Substitutions in a nanobody against a Bryobacterales DUF433 domain-containing protein

The target was a DUF433 domain-containing protein from Bryobacterales: MASEHVEQREGVYYLPGTRVSLDSIVYAFREGCSPESIREDFEGLTLARVYGAIAFYLDHQADIDAYLAQRKERWAELERQGTSASPDLQARLERARGSVPFPR

The starting nanobody, numbered sequentially like the target, was: QWQLVESGGGLVQAGGSLRLSCTASGFRLRRYYIGWYRQTAGNEREWVAFIFPDGSALYADSVKGRFTISRDNAKNTVYLQMNSLKPEDTAVYYCAASTDPFPLVLGYGAYWGQGTPVTVSS

Backbone model:
């Protein structure tokens, strides 16, 4: 699913050239937040990008709803495993967190 | 311009408590996943806790029951209450924020603070 309004990095949709996920825009939109309020909540957004993300969502709503549900379920699974997660999974998460350069 | 600033670190005796703060400017934390991490000299950064936009939280086993993460959206601040501190809790503590939990877990695409040192003496 390609569009000038989103880009995909490692299976996650983002607003192009930003660190803002499509998920966060869609959830704010579902809460009834105005595009202007959404723009103010996130770093580095233009109003055009917010409207573009919303338009993309509305044009692909079934696909994006499924995408969001799968991600929510994945995160819920990690949360359920937080008290009994395997040592291997925990070690992988900690290595990944420790290997990224410190942001400027 | 955005910024994340940690504060509240210091020197404390074992068994004591500290409360760390992470305050954002330039963006609102209410829509972000926020995590606390810690790092000792020569080691990789260790995950400590996450707080989700809905207010639910997840903790590393080593701190569960002793540490509590919380959020005050009005102050644009996330807190880490650290109780029953042990010498092995000594580290520099960092907060990080992301609109997506998976890059934050992997350390990619997150905003990071500069860190606040915590020393727990025996």
């Amino acid at each position: 699913m390609a569009s000038e309004h989103v880009e995909q990095r490692e299976g996650v949709y983002y607003l192009p050239g930003t660190r803002v996920s499509l998920d966060s825009i869609v959830y704010a939109f579902r809460e009834g937040c105005s595009p202007e309020s959404i723009r103010e909540d996130f770093e580095g957004l233009t109003l055009a990008r917010v409207y573009g993300a919303i338009a993309f969502y509305l044009d692909h709503q079934a696909d994006i709803d499924a995408y969001l549900a799968q991600r929510k379920e994945r995160w819920a699974e990690l949360e359920r495993q937080g008290t009994s997660a395997s040592p291997d999974l925990q070690a992988r998460l900690e290595r990944a967190r420790g290997s990224v350069p410190f942001p400027r | 311009q955005w910024q994340l600033v940690e504060s509240g670190g210091g020197l404390v005796q074992a068994g004591g408590s500290l409360r760390l703060s992470c305050t954002a400017s330039g963006f609102r934390l209410r829509r972000y996943y926020i995590g606390w991490y810690r790092q000792t000299a020569g080691n990789e950064r260790e995950w400590v806790a996450f707080i989700f936009p809905d207010g639910s939280a997840l903790y590393a086993d080593s701190v569960k029951g002793r540490f509590t993460i919380s959020r005050d959206n009005a102050k644009n601040t996330v807190y880490l209450q650290m109780n029953s501190l042990k010498p092995e809790d000594t580290a520099v503590y960092y907060c990080a924020a992301s609109t997506d939990p998976f890059p934050l877990v992997l350390g990619y695409g997150a905003y990071w603070g500069q860190g606040t040192p915590v020393t727990v003496s025996s």

All structures and effects on binding below were computed, and none was measured.

1. The first mutant changed the binder's tyrosine 111 to asparagine in CDR3. The tyrosine had rested against target Arg19 and Glu43 and hydrogen-bonded to the latter. The predicted consequence for complex formation was a loss, so the starting design remained the parent. No reliable pose emerged, but asparagine was probably too short to stand in for the ring and its hydroxyl.

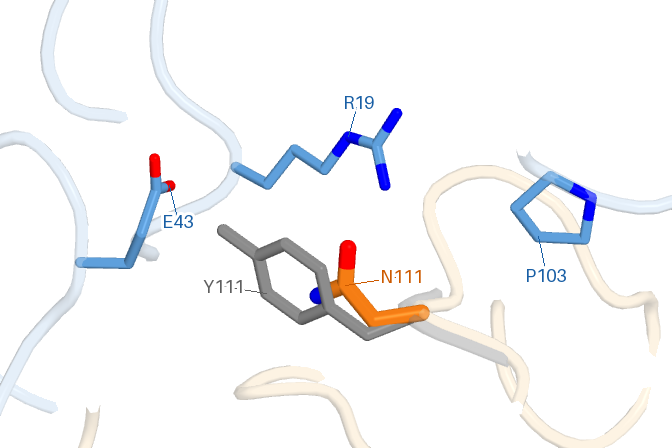
Tyrosine 111 to asparagine, overlaid on the parent's pose, with the old side chain gray, the new one orange, and target Arg19, Glu43 and Pro103 blue. Each close-up shows one of several predicted models, with close polar atoms joined by dashes; only those that persist from model to model count as bonds in the text.

2. Next came valine 105 to tyrosine and glycine 109 to glutamate, both in CDR3. The valine had only grazed target Trp75, Leu93 and Ala96, and the glycine target Arg19. If I had to sum up the prediction in a word, it would be better, and this mutant became the parent. In a shifted pose, Tyr105 lay against target Trp75 and Leu89, while Glu109 formed a salt bridge with target Arg9. Either the added aromatic surface or the charge pair could have helped.

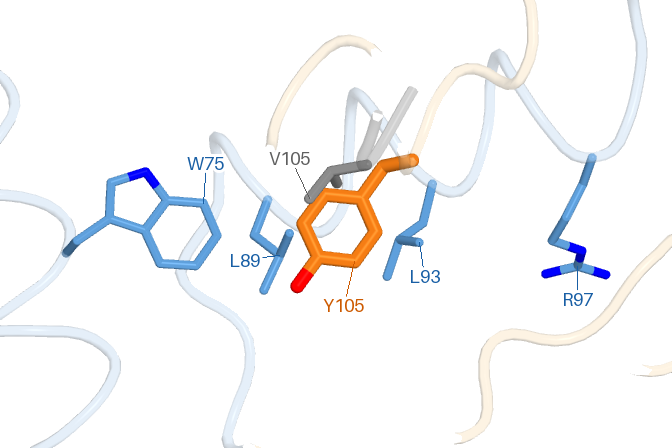
Valine 105 to tyrosine, with target Trp75, Leu89, Leu93 and Arg97.

3. This mutant took CDR3 tyrosine 108 to arginine, at a position with no consistent target contact. Predicted binding was essentially unaffected, and the parent stayed. The pose moved, but Arg108 merely brushed target Glu10 and Arg19, presumably too lightly for its charge to matter.

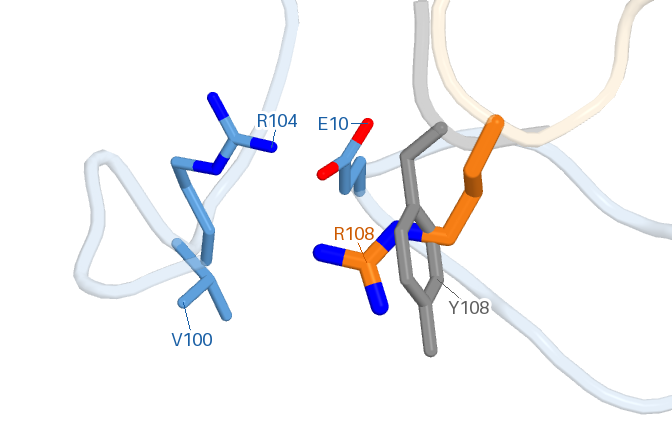
Tyrosine 108 to arginine, with target Glu10, Val100 and Arg104.

4. Tyrosine 105 to leucine was paired with glutamate 109 to glycine. The binder's tyrosine had contacted target Trp75 and Leu89, and its glutamate target Arg9. With both substitutions in place, modelled binding was weaker than for the parent. The mutant could not be placed with confidence. Removing the salt bridge was a plausible cause, though the leucine's effect could not be separated from it.

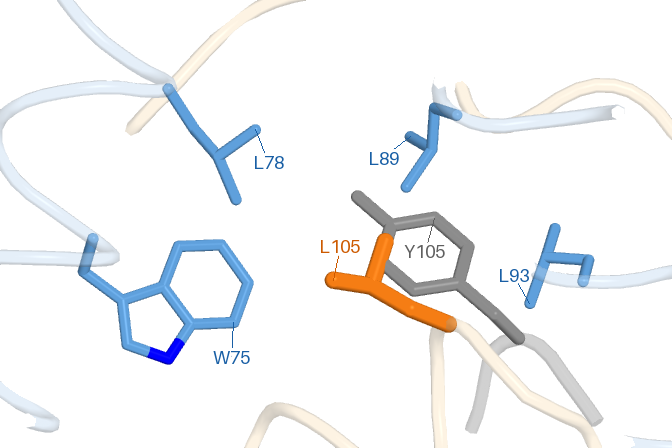
Tyrosine 105 to leucine, with target Trp75, Leu78, Leu89 and Leu93.

5. The next CDR3 pair was leucine 106 to lysine and tyrosine 111 to phenylalanine. Leu106 had leaned on target Arg92, while Tyr111 met target Arg19 and hydrogen-bonded to target Glu43. For complex formation, the computed result was a loss. Without a dependable pose I could only suggest two causes: a positive charge brought close to an arginine, and a ring lacking the hydroxyl for that hydrogen bond.

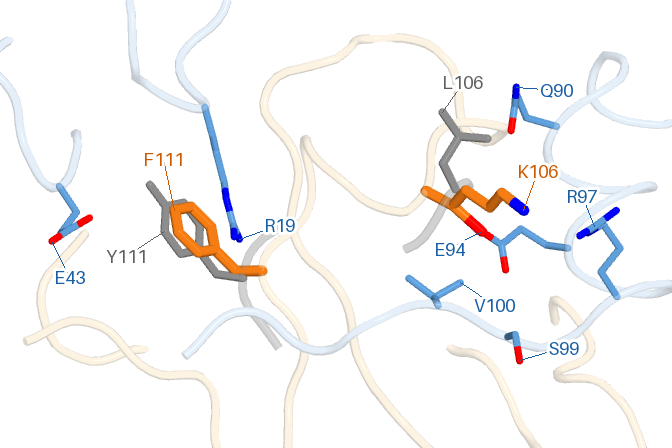
Leucine 106 to lysine and tyrosine 111 to phenylalanine, with target residues including Arg19, Glu43, Glu94 and Arg97.

6. Changing aspartate 100 to tryptophan replaced a CDR3 residue that touched target Val12 and made a salt bridge with target Arg71. In a word, the prediction was worse. The geometry was left uncertain, but tryptophan could not have kept the charge pair, and its bulk may have been hard to accommodate.

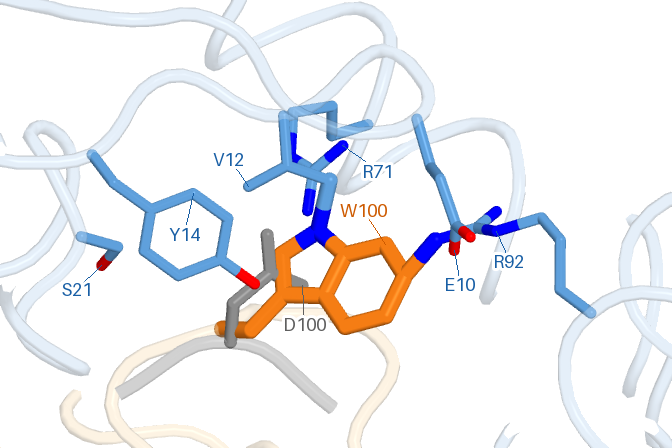
Aspartate 100 to tryptophan, with target residues including Val12, Tyr14, Ser21 and Arg71.

7. Here the substitution was tyrosine 105 to lysine, replacing the binder ring that lay against target Trp75 and Leu89. As for predicted binding, little changed, and the parent was kept. The pose shifted so that Lys105 paired with target Glu10, touched target Ser99 and made a backbone hydrogen bond to target Glu94. Those gains may have been offset by the like charge of nearby target Arg97, and by lost contacts from binder Leu58 to target Trp75 and binder Thr99 to target Ser21.

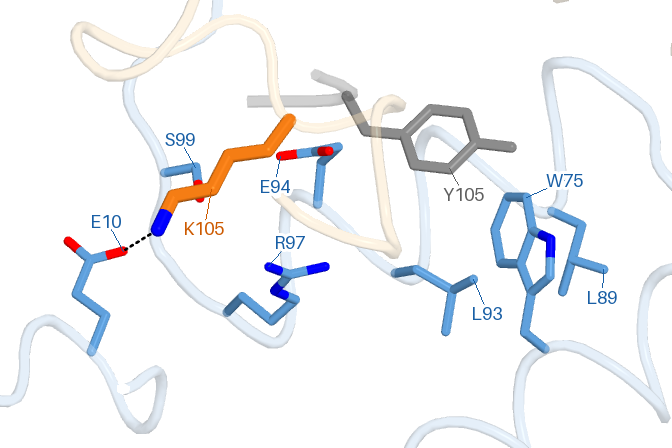
Tyrosine 105 to lysine, with target residues including Glu10, Trp75, Glu94 and Arg97.

8. This mutant combined tyrosine 105 to phenylalanine with glutamate 109 to proline, at the binder positions touching target Trp75 and Leu89 and target Arg9, respectively. With the pair in place, binding was expected to be weaker than the parent's. No trustworthy pose came out. As in mutant 4, the acid at 109 was gone, which hinted that it mattered, although proline might also have distorted the loop.

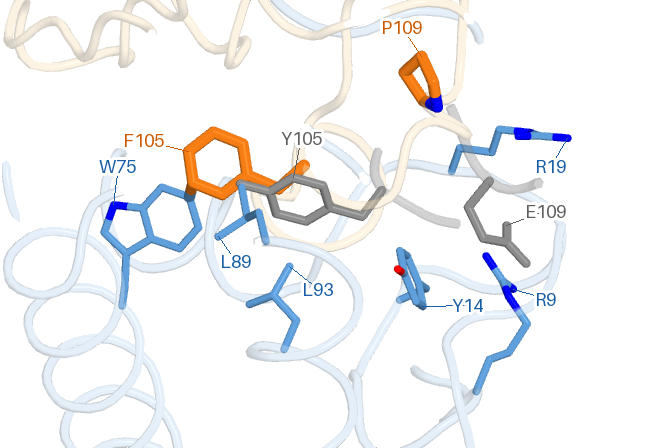
Tyrosine 105 to phenylalanine and glutamate 109 to proline, with target residues including Arg9, Tyr14, Trp75 and Leu89.

9. Arginine 28 to lysine in CDR1 came with phenylalanine 52 to threonine in CDR2. Arg28 had sat against target Asp41, their backbones hydrogen-bonded, and Phe52 against target Trp75. The predicted effect on complex formation was a large gain, making this the new parent. Both new residues kept those contacts, while the pose shifted and binder Pro101 met target Arg71. Perhaps a smaller residue at 52 let the binder settle better, but the contacts did not explain so large a gain, and neither substitution was tested alone.

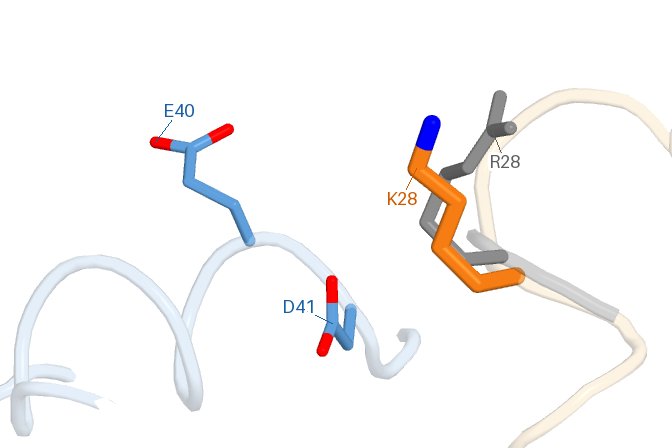
Arginine 28 to lysine, with target Glu40 and Asp41.

10. The binder's tyrosine 32 to phenylalanine and tyrosine 111 to phenylalanine were tried together. Tyr32, in CDR1, had touched target Phe42 and hydrogen-bonded to the backbone of target Glu43; Tyr111 had bonded to that glutamate too, and lain against it and target Arg19. Summed up briefly, the prediction was far worse. The rings still met target Phe42 and Arg19, but their bonds to the glutamate vanished, and binder Phe27 lost its packing. New hydrogen bonds from binder Trp2 and Gly26 to the glutamate's backbone apparently could not compensate, suggesting that one or both hydroxyls were important.

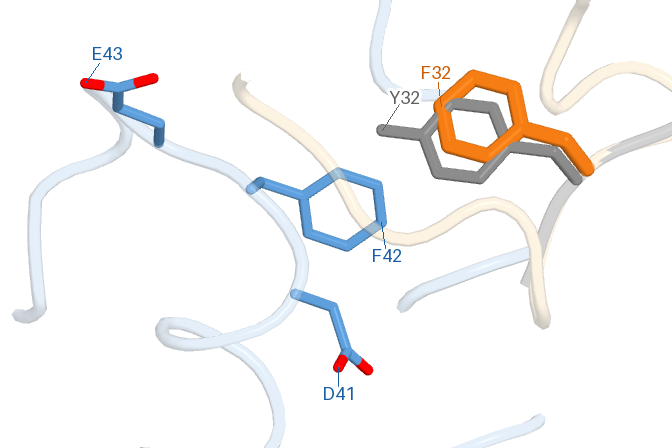
Tyrosine 32 to phenylalanine, with target Asp41, Phe42 and Glu43.

11. Next was threonine 99 to tyrosine in CDR3. The threonine had hydrogen-bonded to the backbone of target Arg19 and Ser21, nestling among target Val20, Ser21, Ser24 and Phe42. Modelled binding suffered badly. Tyr99 kept some packing but bonded instead to the backbone of target Asp41 and Glu43, and binder Lys28 lost its hold on that aspartate. The site seemed to suit a short polar side chain, with the long ring disturbing CDR1.

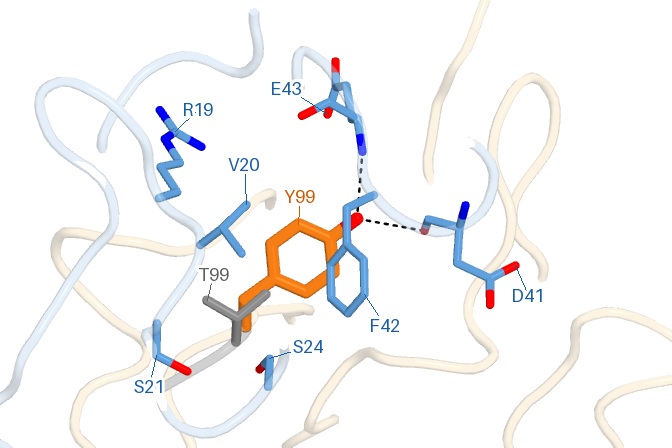
Threonine 99 to tyrosine, with target residues including Arg19, Ser21, Asp41, Phe42 and Glu43.

12. Tyrosine 59 to serine in CDR2 accompanied leucine 106 to valine in CDR3. In this parent, Tyr59 had no regular partner and Leu106 only skimmed target Ala96. With both in place, predicted binding was about the same as for the parent, which was retained. Ser59 and Val106 were just as uninvolved, which probably explained the tolerance, although binder Thr99 added a backbone hydrogen bond to target Ser24.

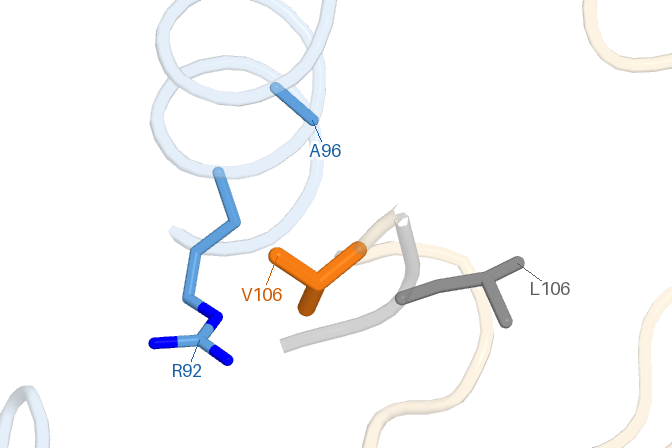
Leucine 106 to valine, with target Arg92 and Ala96.

13. This mutant changed arginine 30 to aspartate in CDR1 and proline 103 to arginine in CDR3. The old arginine had formed a salt bridge with target Glu31, and the proline had rested on target Trp75. The computed consequence for the complex was a large loss. Asp30 found no lasting contact, while Arg103 engaged target Arg9, Glu10 and Tyr14 in an altered pose. Binder Tyr32 also lost its bond to target Glu43. An acid facing an acidic patch was a likely liability, but removing the proline could equally have reshaped CDR3.

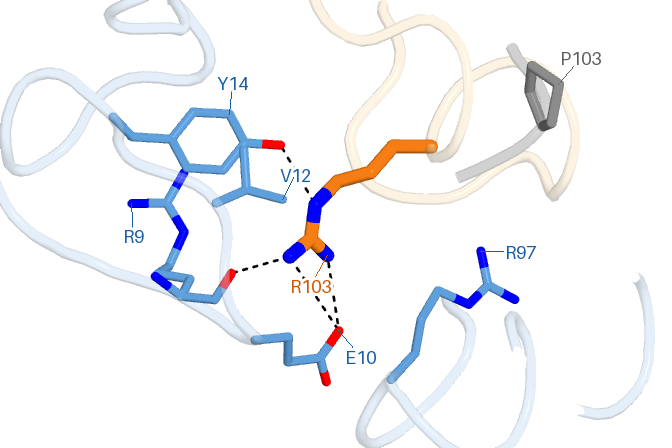
Proline 103 to arginine, the parent overlaid on the mutant's pose, with target residues including Arg9, Glu10 and Tyr14.

14. Tyrosine 105 to arginine was combined with tyrosine 111 to threonine. In this parent, binder Tyr105 lay against target Glu10, and Tyr111 still held target Arg19 and Glu43. My short summary of the prediction would be much worse. Arg105 made a salt bridge with target Glu10 and Thr111 hydrogen-bonded to target Arg19, but the threonine did not reach target Glu43, and binder Phe27 and Lys28 lost contacts. Given mutant 1, I suspected the change at 111.

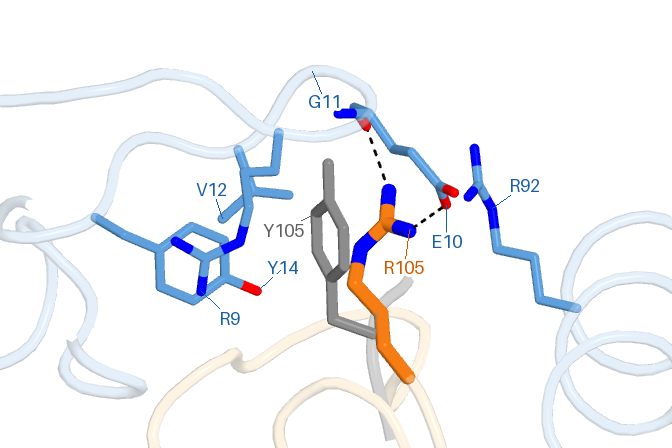
Tyrosine 105 to arginine, with target residues including Arg9, Glu10, Tyr14 and Arg92.

15. Leucine 58 to glutamate in CDR2 came with tyrosine 105 to phenylalanine in CDR3. The leucine had contacted target Trp75, and the tyrosine target Glu10. With this pair, predicted binding suffered. The pose moved, bringing Phe105 against target Trp75, Thr83 and Leu89, while Glu58 sat near target Glu79. Trading a hydrophobic contact for charge repulsion was a reasonable explanation, though it was not isolated.

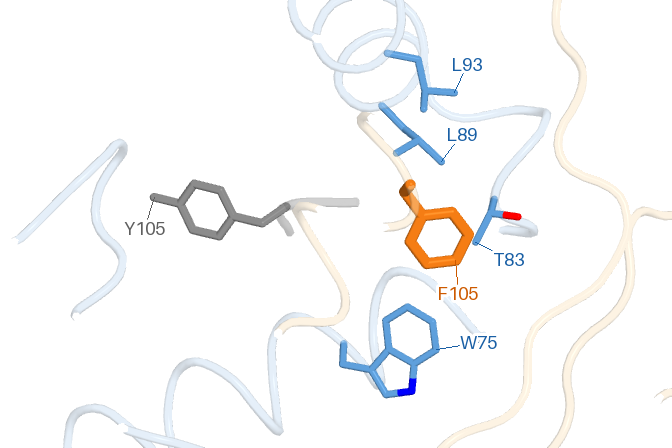
Tyrosine 105 to phenylalanine, the parent overlaid on the mutant's pose, with target Trp75, Thr83, Leu89 and Leu93.

16. Glycine 26 to arginine altered a CDR1 position at the fringe of target Phe42 and Glu43. With arginine there, computed binding roughly matched the parent's, and the substitution was not kept. Arg26 made only glancing contact with those residues and target Glu40, so it probably had little to contribute.

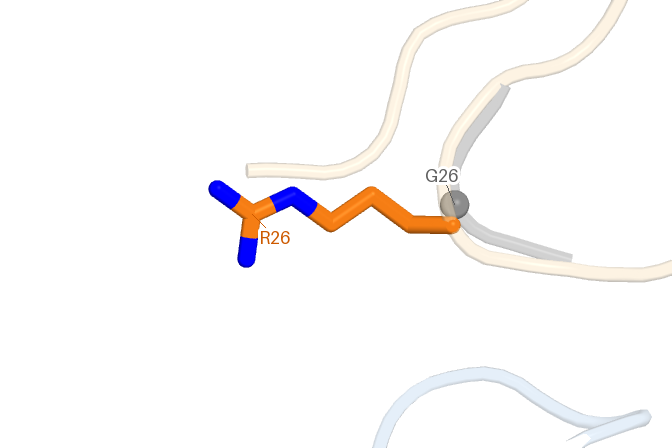
Glycine 26 to arginine, with no target residue near enough to be drawn.

17. Alanine 57 to isoleucine changed a CDR2 residue that scarcely reached target Glu79. The predicted consequence for complex formation was a gain, and the mutant became the parent. Ile57 touched that glutamate just as lightly. Binder Thr99 gained a backbone hydrogen bond to target Ser24, but that had also appeared in mutants 12 and 15 without an improvement, so the contacts left this result unexplained.

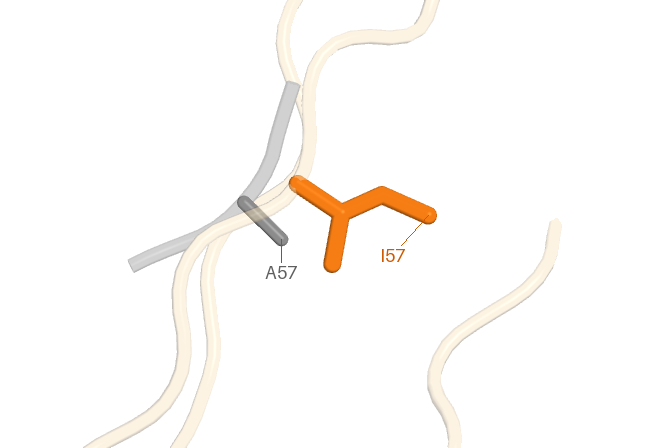
Alanine 57 to isoleucine, with no target residue close enough to show.

18. Tyrosine 108 to arginine was paired with alanine 110 to leucine in CDR3. Tyr108 had brushed target Arg9, Arg19 and Pro101, and the backbone of Ala110 had hydrogen-bonded to target Arg19. In one word, the prediction was worse. Leu110 kept the backbone bond, and Arg108 paired with target Glu10 but approached target Arg97, while binder Asp100 lost a hydrogen bond to target Tyr14. The neutral result of mutant 3 cast suspicion on the leucine's bulk, although that test used a different parent.

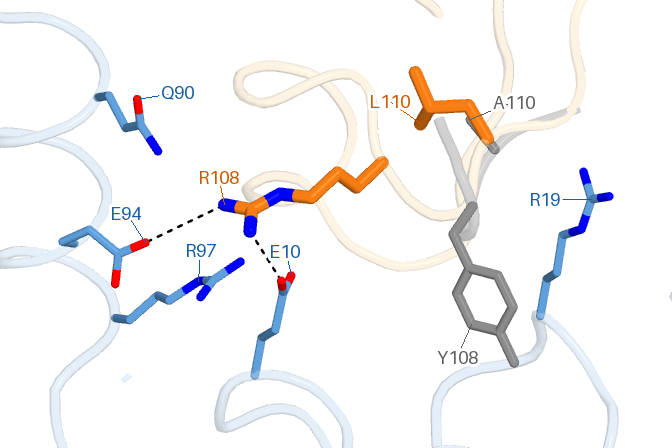
Tyrosine 108 to arginine and alanine 110 to leucine, the parent overlaid on the mutant's pose, with target residues including Glu10, Arg19 and Arg97.

The best design was mutant 17, predicted to bind far better than the start and with a confidently modelled interface. It carried arginine 28 to lysine, phenylalanine 52 to threonine, alanine 57 to isoleucine, valine 105 to tyrosine and glycine 109 to glutamate.

Its sequence was: QWQLVESGGGLVQAGGSLRLSCTASGFKLRRYYIGWYRQTAGNEREWVAFITPDGSILYADSVKGRFTISRDNAKNTVYLQMNSLKPEDTAVYYCAASTDPFPLYLGYEAYWGQGTPVTVSS

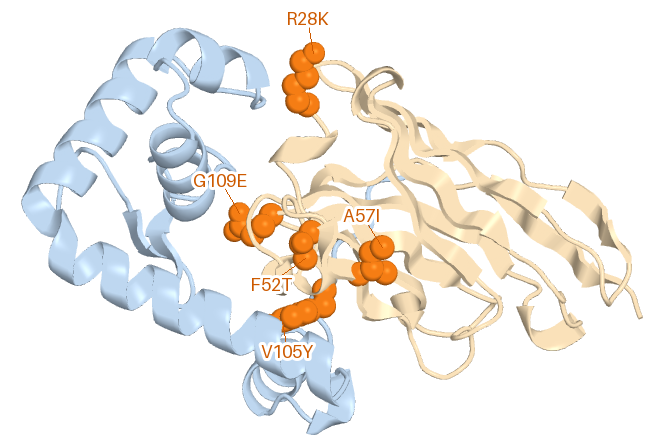
The whole final complex, with the target pale blue, the binder pale orange and side chains that differ from the start as orange spheres.

Against the target's acidic Glu31, Asp41 and Glu43, the predictions favored binder arginines at 30 and 31 for salt bridges, a backbone hydrogen bond from 28, and tyrosines at 32 and 111 offering both ring and hydroxyl. In CDR3 they favored a small, polar Thr99 against the target backbone at Arg19 and Ser21, with acids at 100 and 109 facing target Arg71 and Arg9. Target Trp75 was covered by the binder's uncharged Phe50, Thr52, Leu58 and Pro101. Isoleucine was preferred to alanine at binder position 57 for no evident reason, while 105 changed partners from pose to pose and tolerated lysine.

The predictions argued against large aromatics at binder positions 99 and 100, and against replacing Tyr111. Less certainly, since these came in pairs, they disfavored acids at 30 or 58, losing Glu109, and extra bulk at 110. New salt bridges to target Glu10 never came with a predicted gain, so preserving the existing hydrogen bonds and charge pairs looked more valuable than reaching for that residue.